# A nanobody against a Ruminococcus toxin domain, one side chain at a time

A tyrosine on a short helix, with loops lying nearby, was the landmark of the site explored here. It belonged to a polymorphic toxin type 50 domain-containing protein from Ruminococcus, and the binder was a nanobody (VHH).

The target sequence: MPEKISGKSLISGADSGIIRDERIVNAVSAGEISLKLNPEKQNAHILSAPGYDPAENKSYFTISLEEIQEIVNQYYGTGEVTIGRNGIKNAKEYITVPYDLGVCVTKSGEILGKTNRFRVHYSKSRTHAVPAKKEEQE

The starting nanobody: QVQLVETGGGLVQAGGSLRLSCATSGFTVSTYVMGWYRQAPGKERELVASIRPSGIADYADSVKGRFTISRDNAKNTISLEMNSLKPDDTAVYYCNIAGLTPRRKLNWGQGTQVTVSS

Structure prediction before any mutation:
């Protein structure tokens, strides 16, 4: 349920017990970034979606936009957050789930394999997620 | 305040069955990927089953076909039905949110001991 988190308990999390990165939580509450996936951007990374073009060599999800949205709503701020020189408005976050949800593809079109890890590209209105290579296990 | 309380463990002979239950408070289990973990002496805690908000379940290869995870939204509980138990299933079993890093996990409950004799 994207848009329901205008500072609501799901984001601030104390009763849920989930500890989230405060920079992400605050940015979502302030409207600087959105958890809502932009369908046009996201469909380019979903195998079954009308916007997916295999000739573009993009990594793709094997789950639906609705499923990706649910995972982002549940896991935001719990992964590895990167904030570059453009600040919080273009933050990235790597999230790992306990099941494979996509396939990594190189820029040259090589299929690297299934993955349970993805990267969220946060934005005010064009947030989307991209499958990422599995990280070496710790 | 969030709490996770595991029950249903016990001593059972190989080939037997047990049903574990995870009572939760302080959050809604249906909105998270929930998991059952186990930890045998001297081993790391491992995820054996998980259930998505959609109801889709995923299993470790070692328990697939023998264990079934389920969720009761009205009772806010997660269960694990364990059939065809083997001595190798002996462990303390725990529930928690699946997929989070250890730092982000809810505080673990006491767990419930499952002991499978040969």
């Amino acid at each position: 349920m994207p848009e329901k988190i205008s500072g609501k308990s799901l984001i601030s999390g104390a009763d849920s017990g989930i500890i989230r990165d405060e920079r992400i939580v605050n940015a979502v509450s302030a409207g600087e970034i959105s958890l809502k996936l932009n369908p046009e951007k996201q469909n380019a990374h979903i195998l079954s979606a009308p916007g997916y073009d295999p000739a573009e060599n993009k990594s793709y999800f094997t789950i639906s936009l609705e499923e990706i949205q649910e995972i982002v709503n549940q896991y935001y701020g719990t992964g590895e957050v990167t904030i570059g020189r453009n600040g919080i408005k273009n933050a990235k976050e790597y999230i790992t789930v306990p099941y494979d949800l996509g396939v990594c593809v190189t820029k040259s079109g090589e299929i690297l394999g299934k993955t349970n890890r993805f990267r969220v590209h946060y934005s005010k209105s064009r947030t989307h997620a991209v499958p990422a290579k599995k990280e070496e296990q710790e | 305040q969030v709490q996770l309380v595991e029950t249903g463990g016990g001593l059972v002979q190989a080939g037997g069955s047990l049903r574990l239950s995870c009572a939760t408070s302080g959050f809604t289990v249906s909105t998270y990927v929930m998991g059952w973990y186990r930890q045998a002496p001297g081993k790391e805690r491992e995820l054996v089953a998980s259930i998505r908000p959609s109801g889709i379940a995923d299993y470790a290869d070692s328990v697939k076909g023998r264990f079934t995870i389920s969720r009761d939204n009205a009772k806010n509980t997660i269960s694990l039905e364990m059939n065809s138990l083997k001595p190798d299933d002996t462990a303390v079993y725990y529930c928690n949110i699946a997929g989070l890093t250890p730092r982000r996990k809810l505080n673990w409950g006491q767990g419930t001991q499952v002991t499978v004799s040969s």

Every structure and outcome below was computed from a predicted interface, not measured. A script chose each change and applied it to the running best. Residues are numbered sequentially along each chain, without an antibody numbering scheme.

## CDR1 and CDR2

Round 1 tried R52Y in the nanobody's CDR2, and predicted affinity was lower. The model could not place either the starting design or this variant reliably on the target, so contacts could not explain the difference. The starting design remained the running best.

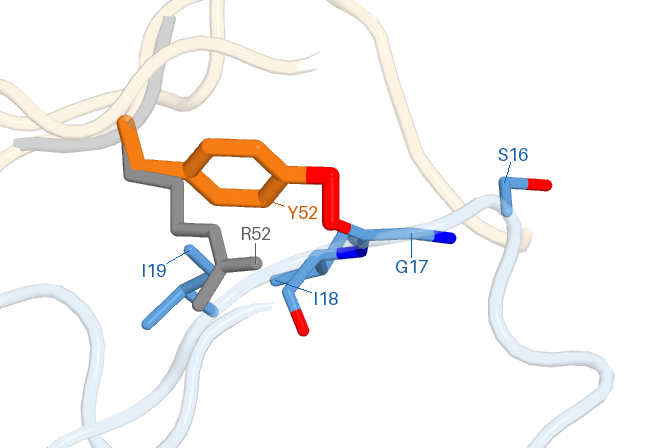
R52Y is shown near target residues S16, G17, I18 and I19, with the old binder laid onto the new pose, the old side chain in gray, the new one in orange and the target's residues in blue. These views use one predicted model apiece and draw its polar contacts as dashes; only those that persist from model to model count as bonds in the text.

Round 2 made T31S in CDR1, and the design was more likely to bind, by the model. Where the placement had been uncertain, the nanobody now settled with S31 against the target's Q74. Serine is threonine without its methyl group, so the smaller side chain may have fitted more easily beside the helix. T31S was carried forward.

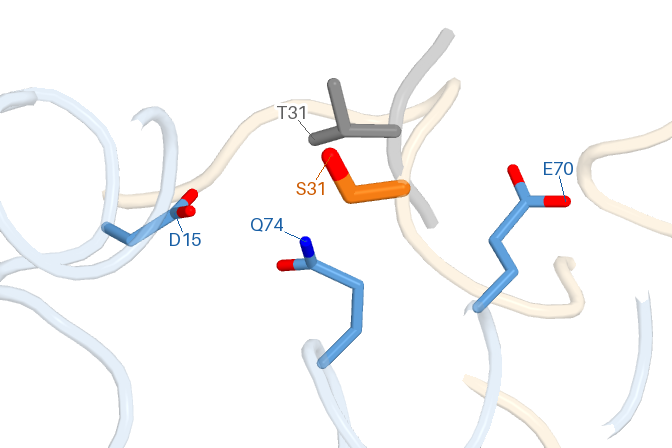
T31S is shown with target residues D15, E70 and Q74.

With V33L in round 3, predicted affinity was far lower. In CDR1, V33 had made a backbone hydrogen bond to the target's helical tyrosine, Y75, and rested against its P98 and Y99. The leucine variant had no dependable placement. Its longer side chain may have crowded a spot where the backbone needed to come close, and valine stayed.

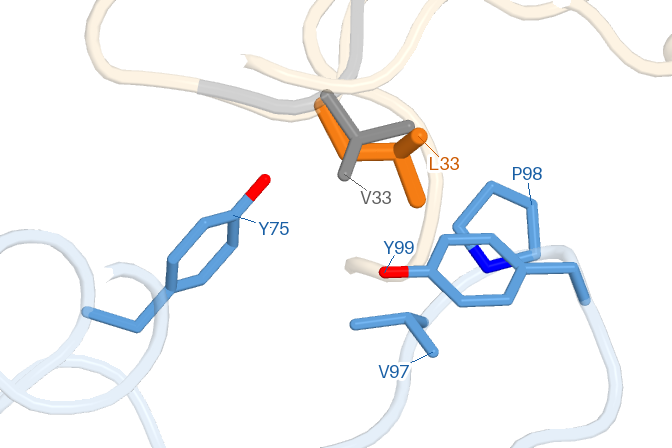
V33L is laid onto the earlier pose beside target residues Y75, V97, P98 and Y99.

Round 4, R52E, left the nanobody far less likely to bind, by the model. R52 had formed a salt bridge with the target's E67 and lain against its Y99, whereas the variant could not be positioned with confidence. Glutamate would have set one negative charge near another, a plausible source of repulsion. Arginine was kept.

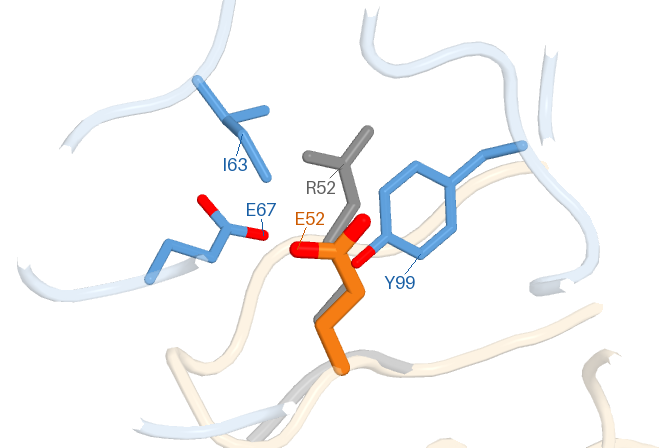
R52E is laid onto the earlier pose beside target residues I63, E67 and Y99.

## Along the target's helix

In round 5, L100F in CDR3 lowered predicted affinity sharply. L100 had nestled against the target's Y75 and T78, but with phenylalanine the model found no convincing arrangement. Both side chains are hydrophobic, which suggested that size or shape was the difficulty. Leucine stayed.

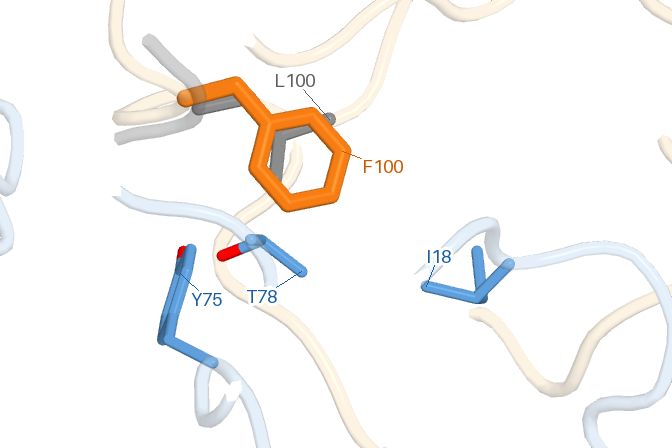
L100F is shown with target residues I18, Y75 and T78.

Round 6 introduced Y32Q in CDR1, and the model rated binding far less likely. Y32 had lain against the target's I18, Q74 and Y75 while hydrogen bonding to its R20 and the backbone of Q74. With glutamine, the pose became uncertain. An amide can form hydrogen bonds, but it probably could not replace the ring's broad surface, and tyrosine was retained.

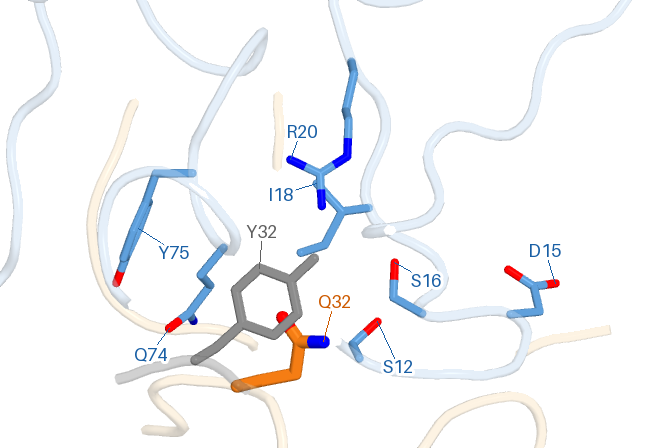
Y32Q is shown with target residues including I18, R20, Q74 and Y75.

S31Y, in round 7, gave lower predicted affinity and was dropped. Serine's contact with the target's Q74 gave way to an unreliable placement. Since both threonine and tyrosine fared worse than serine here, the position seemed to suit a small side chain.

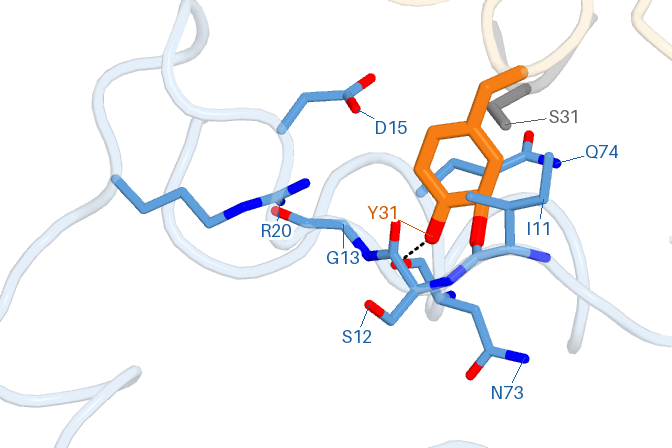
S31Y is shown with target residues including D15, R20, N73 and Q74.

Round 8 made P53I in CDR2, and predicted affinity was far higher. Proline had touched the target's E70; isoleucine kept that contact and also reached I71, plausibly giving it a better hydrophobic partner. Elsewhere, the binder's Y32 gained a hydrogen bond to target D15, and its T101 gained a bond between its backbone and that of target T78. A backbone bond between binder F27 and target A14 was lost. The benefit may therefore have extended well beyond the changed residue. P53I joined T31S in the running best.

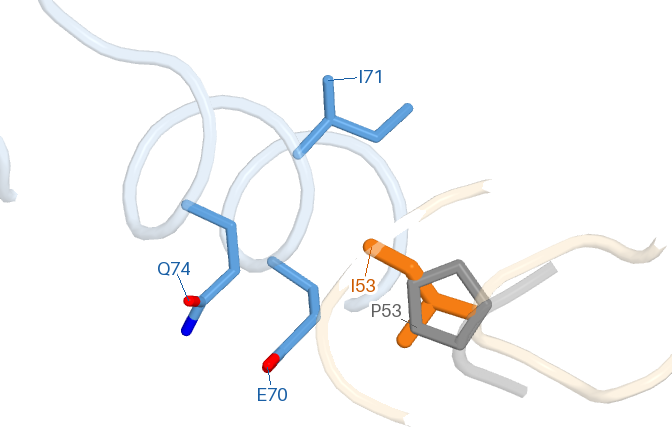
P53I is shown with target residues E70, I71 and Q74.

## CDR2 and the target's Y99

Round 9 tried R52Y on this new background, and binding was far less likely, by the model. R52 still lay against the target's Y99, though now without the E67 salt bridge. A tyrosine could in principle stack with Y99, yet the variant had no trustworthy pose and was discarded.

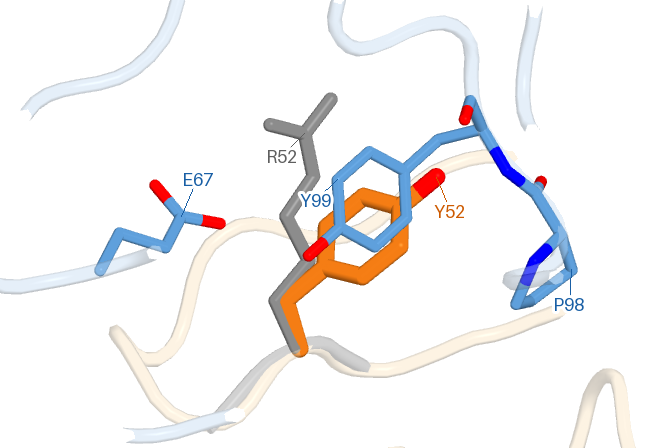
R52Y is laid onto the earlier pose beside target residues E67, P98 and Y99.

R52F followed in round 10, with much lower predicted affinity. Arginine's contact with target Y99 again gave way to an uncertain complex, so tyrosine's hydroxyl was unlikely to be the whole problem. Arginine stayed, perhaps favored for its long reach and positive charge, which neither the rings nor glutamate could match.

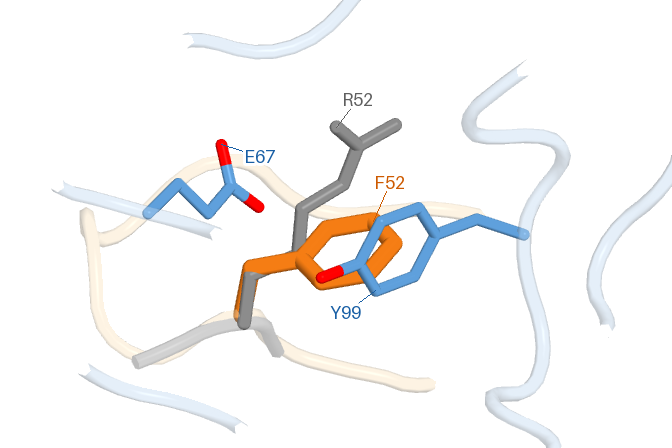
R52F is laid onto the earlier pose beside target residues E67 and Y99.

Round 11 brought D58Y in CDR2, and predicted affinity fell steeply. D58 had only grazed the target's Y99, and the model could not settle on a position for the tyrosine variant. So faint a contact did not explain so large a loss. The running best was unchanged.

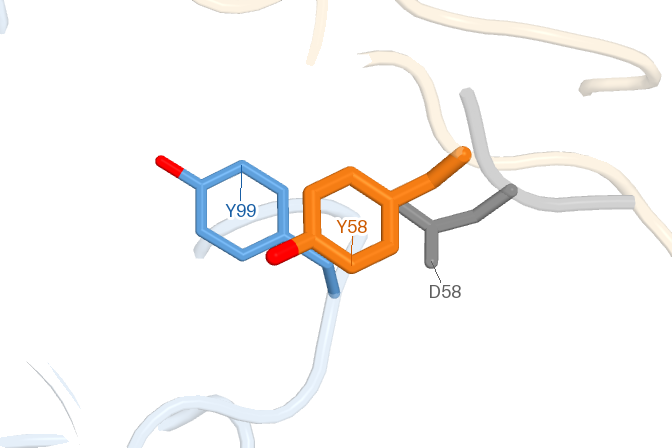
D58Y is shown with target residue Y99.

## CDR3 and the target's loop around I19

R104Y in round 12 made the nanobody more likely to bind, by the model. In CDR3, R104 had lain against the target's I19, D21 and T78, forming a salt bridge with D21. Tyrosine gave up the bridge but kept those neighbors and added target R20. A neutral ring may have sat more comfortably beside that arginine than another positive charge did. R104Y was carried forward.

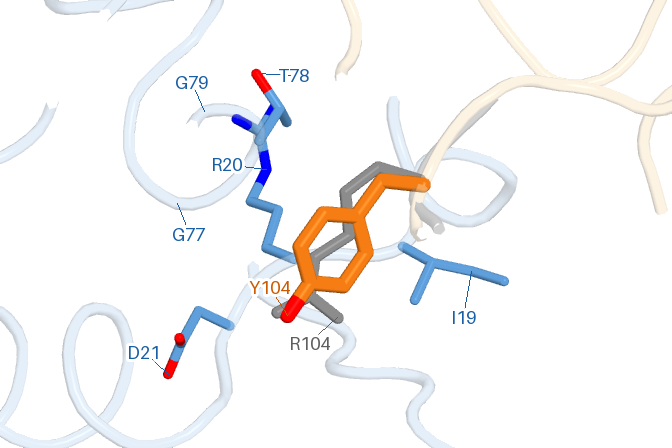
R104Y is shown with target residues including I19, R20, D21 and T78.

Round 13 tried L106A in CDR3, and predicted affinity dropped far below that of the running best. L106 had only brushed the target's G17 and I18. Alanine made a backbone-to-backbone hydrogen bond with G17 and sat against G17 and I19, while binder I97 reached target I18.

But the pose shifted. The binder's G26 lost its backbone bond to target G17, and its F27 and S31 lost hold of target I18 and Q74, respectively. The local gains apparently did not repay the losses along CDR1, and leucine stayed.

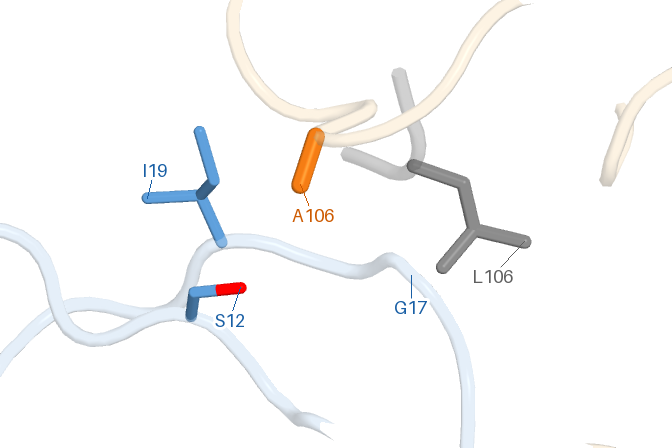
L106A is shown with target residues S12, G17 and I19, with the old binder laid onto the new pose.

## Around the target's P98 and Y99

After S50F in CDR2 in round 14, the model judged binding far less likely. S50 had just skimmed the target's P98, whereas phenylalanine pressed against both P98 and Y99. Meanwhile, binder I97 lost contact with target Y75, and binder T101 lost its backbone bond to target T78. The ring may have acted as a wedge that loosened CDR3. Serine was kept.

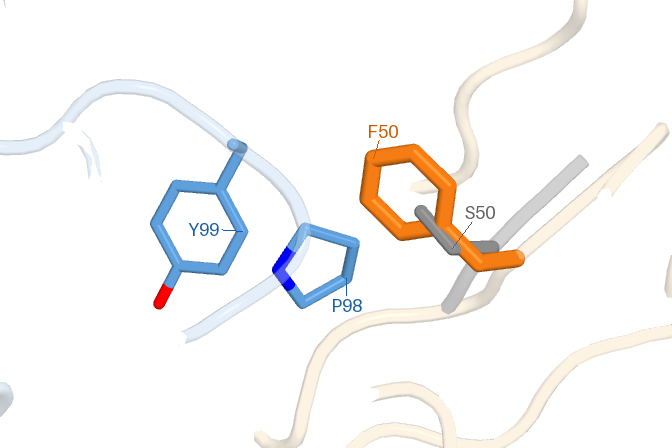
S50F is shown with target residues P98 and Y99.

Round 15 repeated R52Y with R104Y now present, and predicted affinity was far lower. Arginine had still rested on the target's Y99, and the variant again lacked a reliable placement. The altered CDR3 had not rescued this change, so R52 remained.

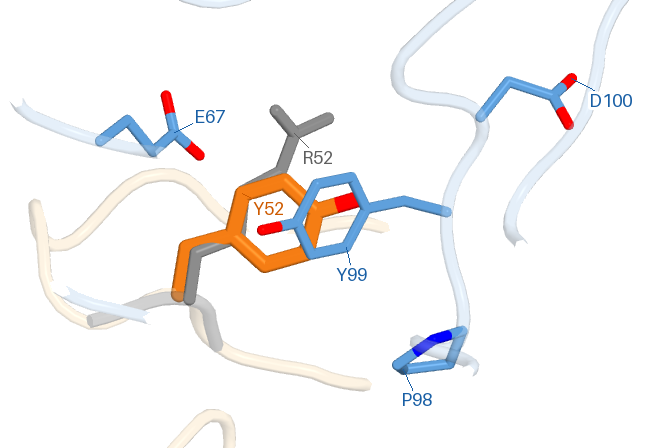
R52Y is laid onto the earlier pose beside target residues E67, P98, Y99 and D100.

## CDR1 and the target's I18

Round 16 made F27G in CDR1, leaving the design much less likely to bind, by the model. F27 had leaned on the target's I18; the variant took a different pose, with G27 only just reaching target L10. Removing the ring took away hydrophobic surface and may also have made the loop floppier. The change was not kept.

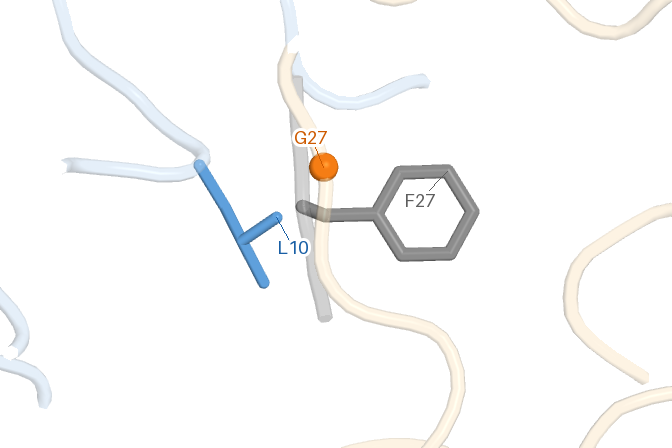
F27G is shown with target residue L10, with the old binder laid onto the new pose.

In round 17, Y32N lowered predicted affinity by a wide margin. Y32 had hydrogen bonded to the target's D15 and R20 while contacting its I18, Q74 and Y75. Asparagine touched and hydrogen bonded to Q74 alone, and the pose shifted.

The binder's V2 and L106 gained contacts with target S16 and I18, respectively, and its V33 gained a backbone hydrogen bond to target Q74. However, its G26, F27 and S31 lost their respective links to target G17, I18 and Q74. Like glutamine, asparagine seemed unable to span the target's loop and helix, and tyrosine stayed.

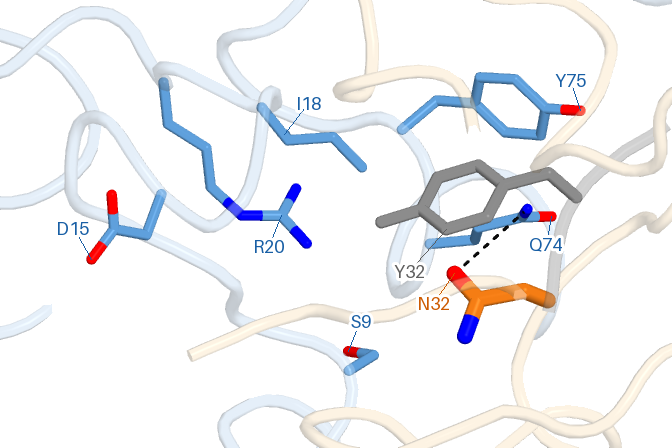
Y32N is shown with target residues including D15, I18, R20, Q74 and Y75.

## The whole interface

The overall best design carried T31S, P53I and R104Y. Its predicted affinity was far higher than the starting nanobody's, and its interface was modelled with confidence.

Its sequence: QVQLVETGGGLVQAGGSLRLSCATSGFTVSSYVMGWYRQAPGKERELVASIRISGIADYADSVKGRFTISRDNAKNTISLEMNSLKPDDTAVYYCNIAGLTPRYKLNWGQGTQVTVSS

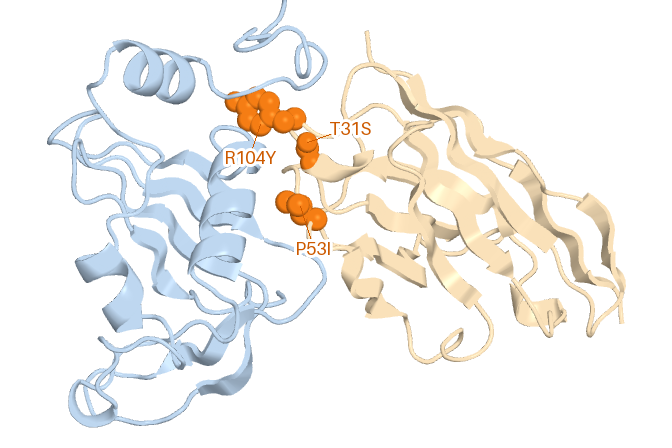
The whole final complex is shown with the target in pale blue, the binder in pale orange and the side chains that differ from the start as orange spheres.

The predictions favored a binder that surrounded the target's Y75, here through contacts from Y32, I97 and L100 and backbone hydrogen bonds from V33 and A98. The backbones of binder G26 and T101 also paired with those of target G17 and T78.

In CDR1, they favored aromatic side chains at 27 and 32 against target I18, a small serine at 31 and a compact valine at 33. In CDR2, they preferred arginine at 52 beside target Y99 and a hydrophobic isoleucine at 53 against the helix. In CDR3, they preferred leucine at 100 and a neutral tyrosine at 104 along target I19, R20 and D21.

They disfavored bulkier side chains at binder positions 31, 33, 50, 58 and 100, a ring or negative charge at 52, and smaller residues at 27, 32 and 106. At 50 and 106, closer local contact came with losses elsewhere and far lower predicted affinity, so a change was best judged across the whole interface.